Q: The target is a cyclic nucleotide-binding domain-containing protein from Cyanobacteriota.

Target sequence: MNLLDTMRALASKGEVVTLRSGDVLFRSGEMGESMYGILEGTIRLTWTAKDGKEGHEDIKAGNVFGAGALVMDNHQRLGTATAAEDSRLIEMNREKFLFAMQEAPMFAVELLASVDERLRDIKLASS

Starting nanobody, numbered sequentially along the chain: EVQLVESGGGLVQAGGSLRLSCVASGIIISDHAMAWYRQPPGNERDWVATIFDDGTNYADSVKGRFTVSRDNAKNTLYLQMNSLEPEDTATYYCWDMRNDIWGQGTLVTVSS

This is the structural model for those sequences.
Amino acid sequence: MNLLDTMRALASKGEVVTLRSGDVLFRSGEMGESMYGILEGTIRLTWTAKDGKEGHEDIKAGNVFGAGALVMDNHQRLGTATAAEDSRLIEMNREKFLFAMQEAPMFAVELLASVDERLRDIKLASS
Amino acid sequence: EVQLVESGGGLVQAGGSLRLSCVASGIIISDHAMAWYRQPPGNERDWVATIFDDGTNYADSVKGRFTVSRDNAKNTLYLQMNSLEPEDTATYYCWDMRNDIWGQGTLVTVSS
């Protein structure tokens, strides 16, 4: 998993985000301009499904999240991200994300693989 | 075929200096974002420095002590390491971010 390698290598001063357990990073419906990689800790994403039921996903250190707001036309967060424990994150804004897509194309391949793995995990859990 | 070969590692006393080299072939090094990483014994890789067309960036732990540069005529990336500390002990790797190619690494040992 080299996603965090690219995110750290492109990071500018101040993009490490420290969260305490229970802190909210972003809320459903907000405009997003960054994605995040988890250096330490666990982030819980929560959302409301079409049938009104709540869903959640726990994302652990070594993984990334939040790219949906960077790639979708409306740039909105579809869920709420909350620290499930004390956490340290690396932030990548849209400018650096686009730079990574152009100049480090394996970042795109690895991001797609990460998204696909999460999708597979959801499918297997629901069968 | 892209290859990166690091050299210049060795044993050095705390406070000393070393210059690492990364000779590239199969790419024009000035066209690529390049980075130095290090892996301390028994730990994960940690970012050290990145060089772009128009700038450089450094991890806080090395800022002011390490300088990344490149010599386009020699197609070589450098890491000048000054004021070395025992926690700088690691295998140092250069990384071509465009092709996702890593060198084999060069060991730096800093004795107290």

A: All structures and mutation effects here come from computer predictions, not measurements.

Q: Is the nanobody with p.Thr50Gly and p.Asp100Glu predicted to bind the target worse?

A: Yes, far worse. In the starting design, Thr50 in CDR2 hydrogen-bonds to the backbone of target Ala9, while Asp100 in CDR3 rests against target Met106, near the like-charged Glu110. Glycine removes a hydroxyl and glutamate lengthens an acid, but the variant cannot be placed reliably, and this step cannot separate the two effects.

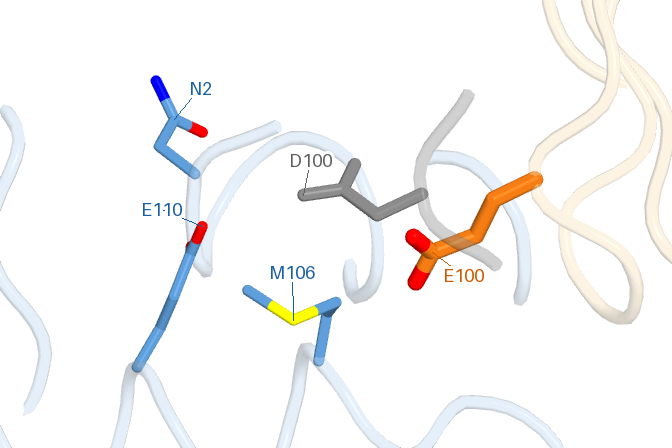
The p.Asp100Glu site beside target Asn2, Met106 and Glu110, with the old side chain gray, the new one orange and target residues blue. Dashes in these pictures mark polar contacts in a single prediction; only those that persist from model to model count as bonds in the text.

Q: Would p.Asp31Glu with p.Arg98Gly tighten or loosen the predicted grip?

A: Loosen it. Binder position 31, in CDR1, only grazes target Glu103 with either acid. Arg98 in CDR3 lies against Glu103 and forms a salt bridge, whereas glycine offers just a hydrogen bond between backbones. Losing that side chain is the likelier cause, though both mutations come together.

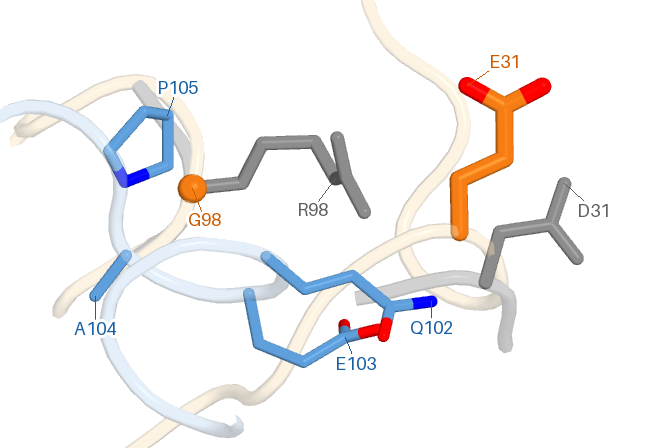
The p.Arg98Gly and p.Asp31Glu mutations with target Gln102, Glu103, Ala104 and Pro105.

Q: Is p.Thr50Gly alone a favourable change in the predictions?

A: No, strongly unfavourable. Glycine has no side chain to bond with the backbone of target Ala9, and no dependable pose emerges. This mutation is therefore enough to account for the first step, leaving the effect of p.Asp100Glu unknown.

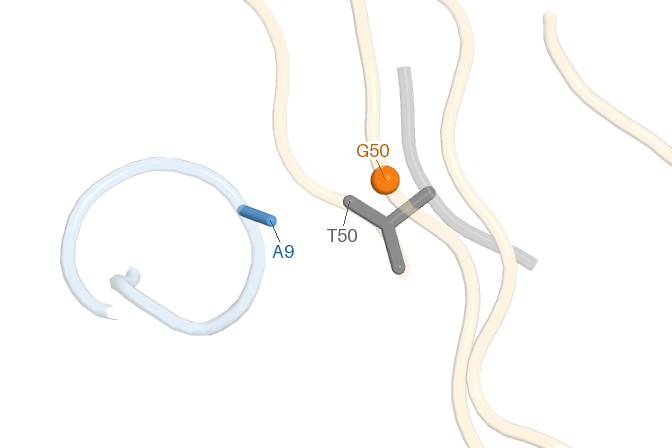
The p.Thr50Gly site beside target Ala9.

Q: If the binder carried p.Thr50Lys and p.Asp100Arg, would its modelled binding get stronger?

A: No, it would weaken greatly. Arginine could in principle pair with target Glu110, but lysine puts a long, charged chain where threonine bonds to target Ala9. With no trustworthy arrangement to inspect, neither mutation can be judged separately.

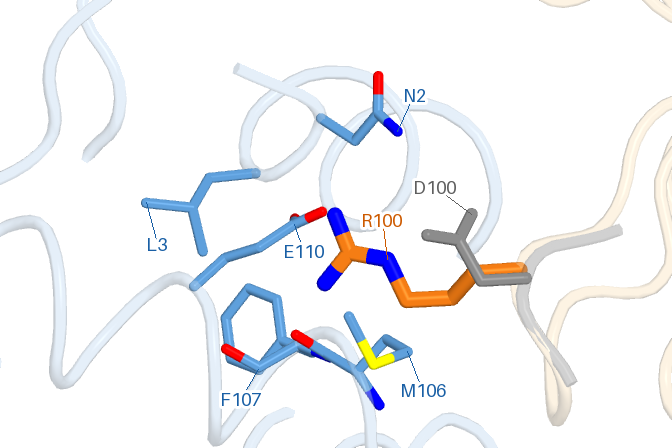
The p.Asp100Arg variant laid onto the earlier design's pose, with target Asn2, Leu3, Met106, Phe107 and Glu110.

Q: After p.Arg98Asn, is the binder expected to attach better?

A: No, much less well. Asparagine is short and neutral, so it cannot reproduce arginine's salt bridge to target Glu103. The complex becomes too uncertain to read, and the contacts do not explain why this fares worse than the glycine-containing variant.

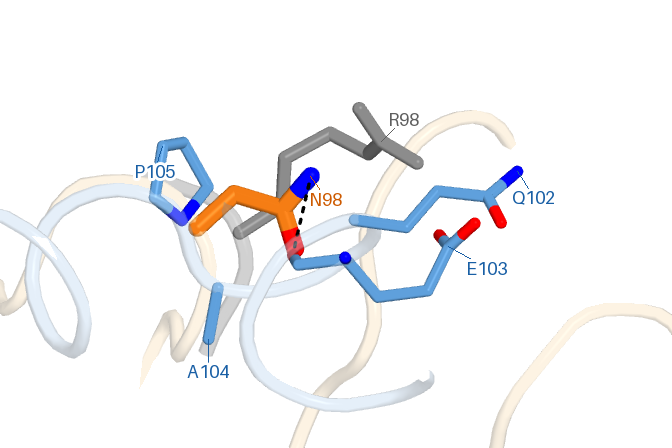
The p.Arg98Asn site with target Gln102, Glu103, Ala104 and Pro105.

Q: Is the p.Thr50Trp variant predicted to bind worse?

A: Yes, much worse, with no well-defined binding position. A large ring system replaces the small hydroxyl-bearing side chain that reaches target Ala9. Since both shrinking and enlarging it do badly, threonine probably supplies a specific fit.

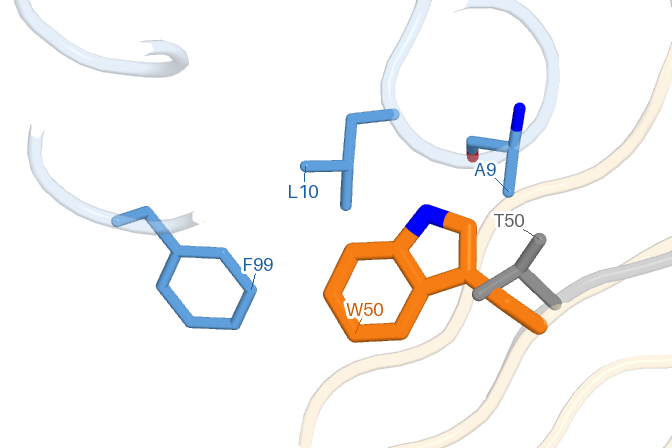
The p.Thr50Trp site with target Ala9, Leu10 and Phe99.

Q: Would p.Arg98His tighten or loosen the computed grip?

A: Neither, likely. The salt bridge to target Glu103 goes, but histidine hydrogen-bonds to that residue's backbone and leans on target Pro105. These contacts seem to compensate, so the salt bridge appears replaceable. The starting sequence remains the working design.

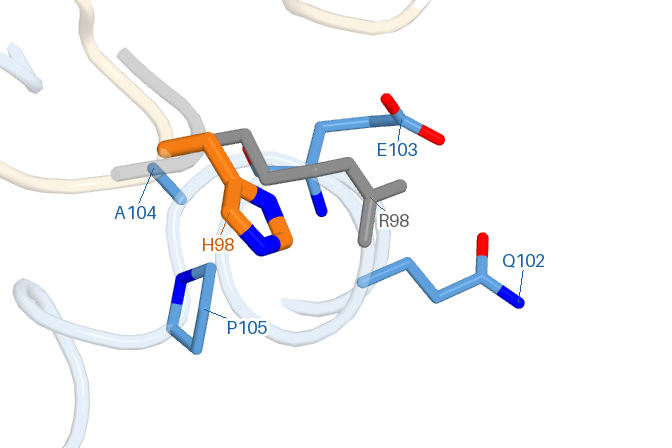
The p.Arg98His site with target Gln102, Glu103, Ala104 and Pro105.

Q: Do the predictions favour p.Asn57Val with p.Trp95Tyr?

A: No, the pair is highly unfavourable, and its placement is unresolved. Asn57 in CDR2 hydrogen-bonds to the backbone of target Ala11, which valine's side chain cannot do. Trp95 in CDR3 covers target Asp5 and Thr6, and tyrosine offers a smaller ring. Either loss could matter.

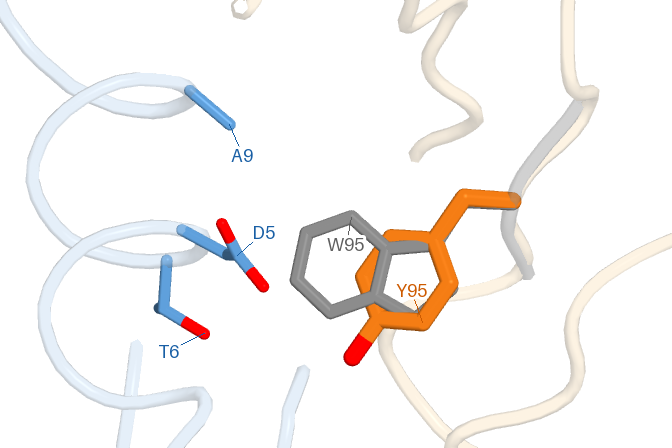
The p.Trp95Tyr variant laid onto the earlier design's pose, with target Asp5, Thr6 and Ala9.

Q: With p.Thr50Ile, would predicted binding get stronger?

A: No, it would weaken sharply, again without a credible pose. Isoleucine branches like threonine but is larger and lacks the hydroxyl that can bond to target Ala9. Every replacement at this position fits the inference that a compact hydrogen-bonding side chain is needed.

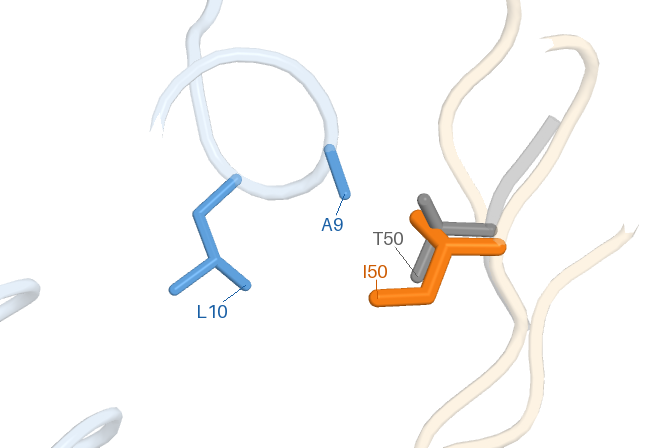
The p.Thr50Ile site with target Ala9 and Leu10.

Q: Does p.Met97Tyr make the modelled binder attach better?

A: No, far less well. Met97 in CDR3 nestles against target Ala9 and Leu10, a nonpolar patch suited to its flexible chain. Tyrosine's rigid ring may not fit, although the variant's position is too uncertain to show a clash.

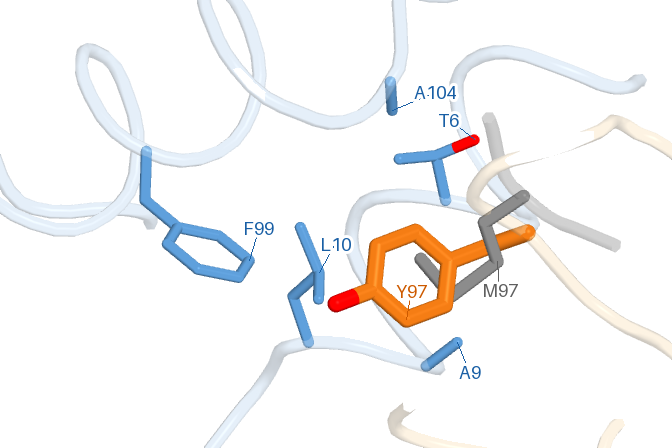
The p.Met97Tyr site with target Thr6, Ala9, Leu10, Phe99 and Ala104.

Q: Is the p.Arg98Glu variant expected to bind worse?

A: Yes, worse. Glutamate still lies against target Glu103, but the salt bridge gives way to two neighbouring negative charges, which probably repel. Charge cannot be the whole explanation at this position, since neutral asparagine does worse still.

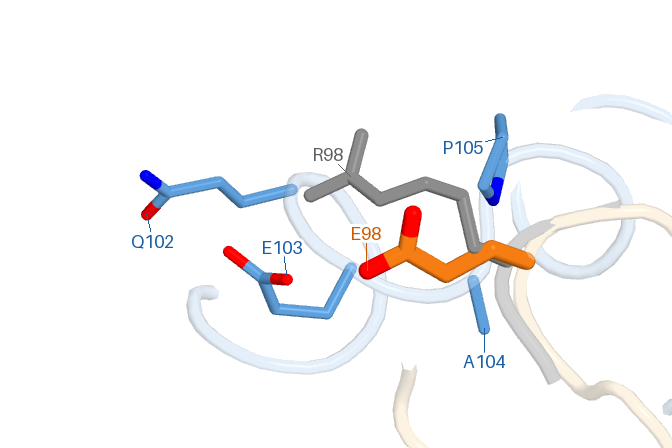
The p.Arg98Glu site with target Gln102, Glu103, Ala104 and Pro105.

Q: Would p.Phe52Tyr tighten or loosen the predicted grip?

A: Tighten it. Both aromatic side chains at this CDR2 position sit against target Phe99. Tyrosine adds a hydroxyl but shows no new hydrogen bond, so the contacts leave the gain unexplained. This variant becomes the working design.

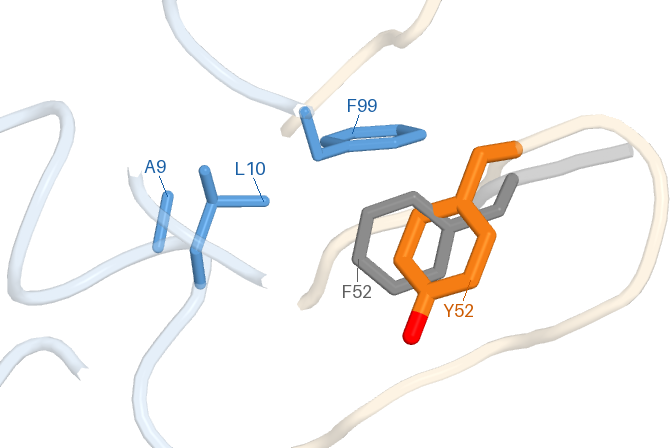
The p.Phe52Tyr site with target Ala9, Leu10 and Phe99.

Q: On that design, are p.Tyr52Lys and p.Asp53Lys predicted to be favourable?

A: Yes, favourable. Lys52 keeps the contact with target Phe99, plausibly through its hydrocarbon stretch, while neighbouring position 53 has no lasting target contact before or after. Elsewhere, binder Ala33 gains packing against target Phe99, Arg98 against Glu103, and Trp102 against Asp5.

The added positive charge may suit this acidic target, or the binder may seat more closely, but neither mutation can take the credit alone. Both enter the working design.

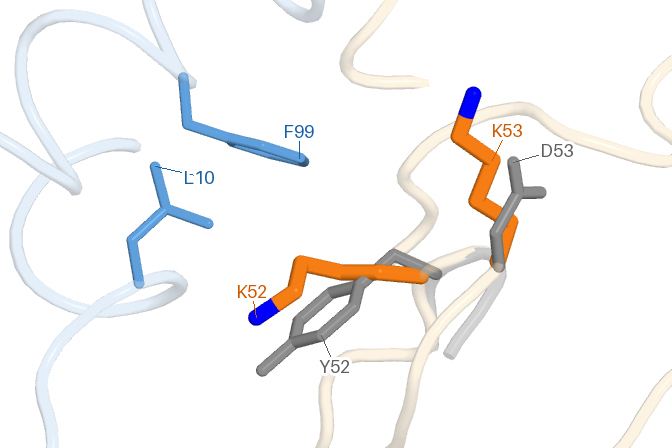
The p.Tyr52Lys and p.Asp53Lys mutations with target Leu10 and Phe99.

Q: If the binder also carried p.Asn57Ala and p.Asp100Ser, would computed binding get stronger?

A: No, it would stay about the same. Alanine gives up the hydrogen bond to target Ala11. Serine keeps the contact with target Met106 and the hydrogen bond that Asp100 now makes to target Asn2, while removing the negative charge near Glu110. Binder Trp102 also gains a hydrogen bond to Asn2. Gains and losses may cancel, or all may be minor. Neither mutation is kept.

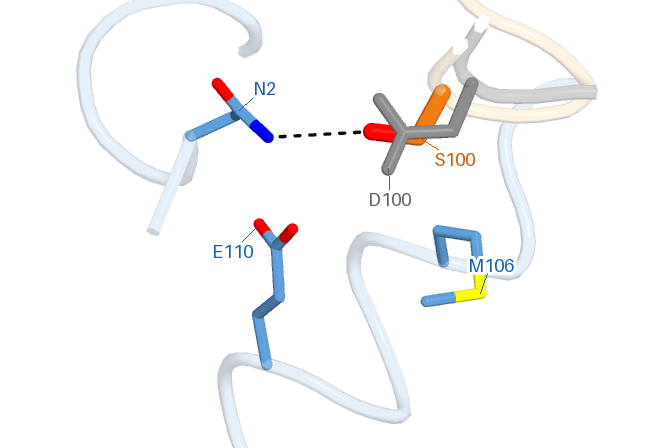
The p.Asp100Ser site with target Asn2, Met106 and Glu110.

Q: After p.Asn57Asp and p.Arg98Lys, is the binder predicted to attach better?

A: No, about as before. Asp57 loses the backbone bond and only brushes target Ala11, Ser12 and Lys13. Lys98, long and positive like arginine, preserves the packing and salt bridge with target Glu103 and adds a hydrogen bond to the backbone of Gln102. Binder Met97 also reaches target Ala104. The working design is unchanged.

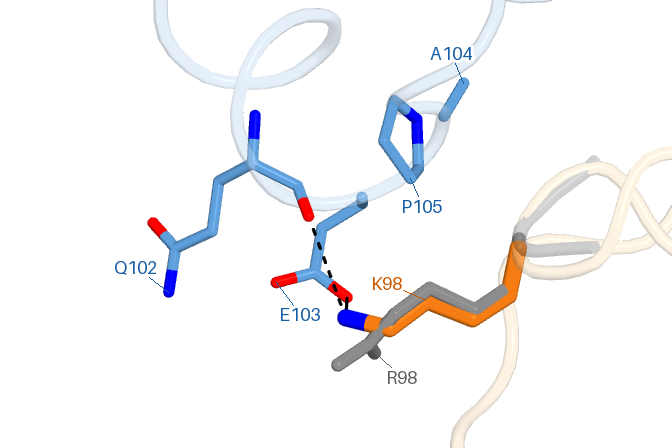
The p.Arg98Lys site with target Gln102, Glu103, Ala104 and Pro105.

Q: Is the variant with p.Trp95Ser and p.Met97Asn expected to bind worse?

A: Yes, far worse, and no convincing complex emerges. In the working design, Trp95 covers target Asp5 and Thr6, and Met97 covers Thr6, Ala9 and Leu10. Smaller polar side chains probably strip away much of this packing on the target's helix, though their individual shares are unknown.

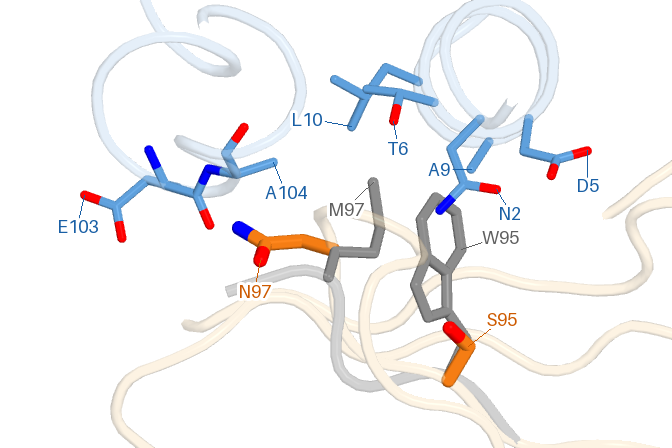
The p.Met97Asn and p.Trp95Ser variant laid onto the earlier design's pose, with target Asn2, Asp5, Thr6, Ala9, Leu10, Glu103 and Ala104.

Q: Which design comes out best overall?

A: The one carrying p.Phe52Lys and p.Asp53Lys relative to the start. It is predicted to bind far better than the starting nanobody, though its interface is modelled with only moderate confidence.

Final sequence: EVQLVESGGGLVQAGGSLRLSCVASGIIISDHAMAWYRQPPGNERDWVATIKKDGTNYADSVKGRFTVSRDNAKNTLYLQMNSLEPEDTATYYCWDMRNDIWGQGTLVTVSS

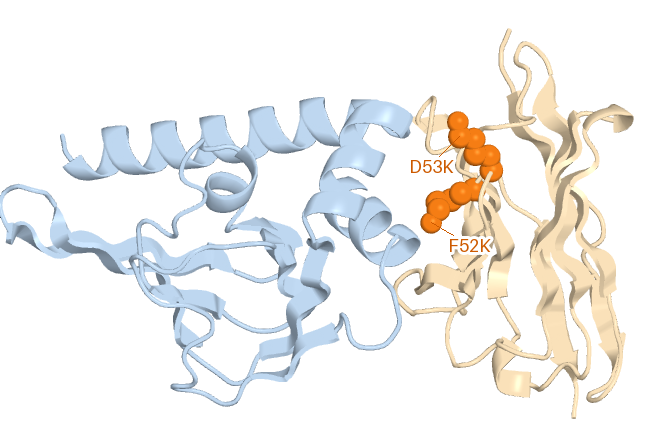
The whole final complex, with the target pale blue, the binder pale orange and the side chains that differ from the start as orange spheres.

Q: What does this target want from a binder?

A: Against the target helix around Asp5 to Leu10, the predictions favour the compact hydrogen-bonding Thr50, flexible nonpolar Met97 and broad Trp95, although Trp95 is never changed alone. Binder framework residues also line this helix: Tyr37, Trp47 and Trp102 provide packing, while Arg45 and Asp46 form salt bridges with target Asp5 and Arg8, respectively. None of these framework residues is varied.

Near target Glu103, the predictions favour arginine at binder position 98, with histidine comparable and lysine apparently tolerated. Beside target Phe99, position 52 accepts a ring or a long chain, and the best result pairs Lys52 with Lys53. Positions 57 and 100 look more forgiving, on the evidence of paired mutations only.

The predictions argue against glycine or larger side chains at position 50, tyrosine at 97, small polar residues at 95 and 97 together, and asparagine, glutamate or probably glycine at 98.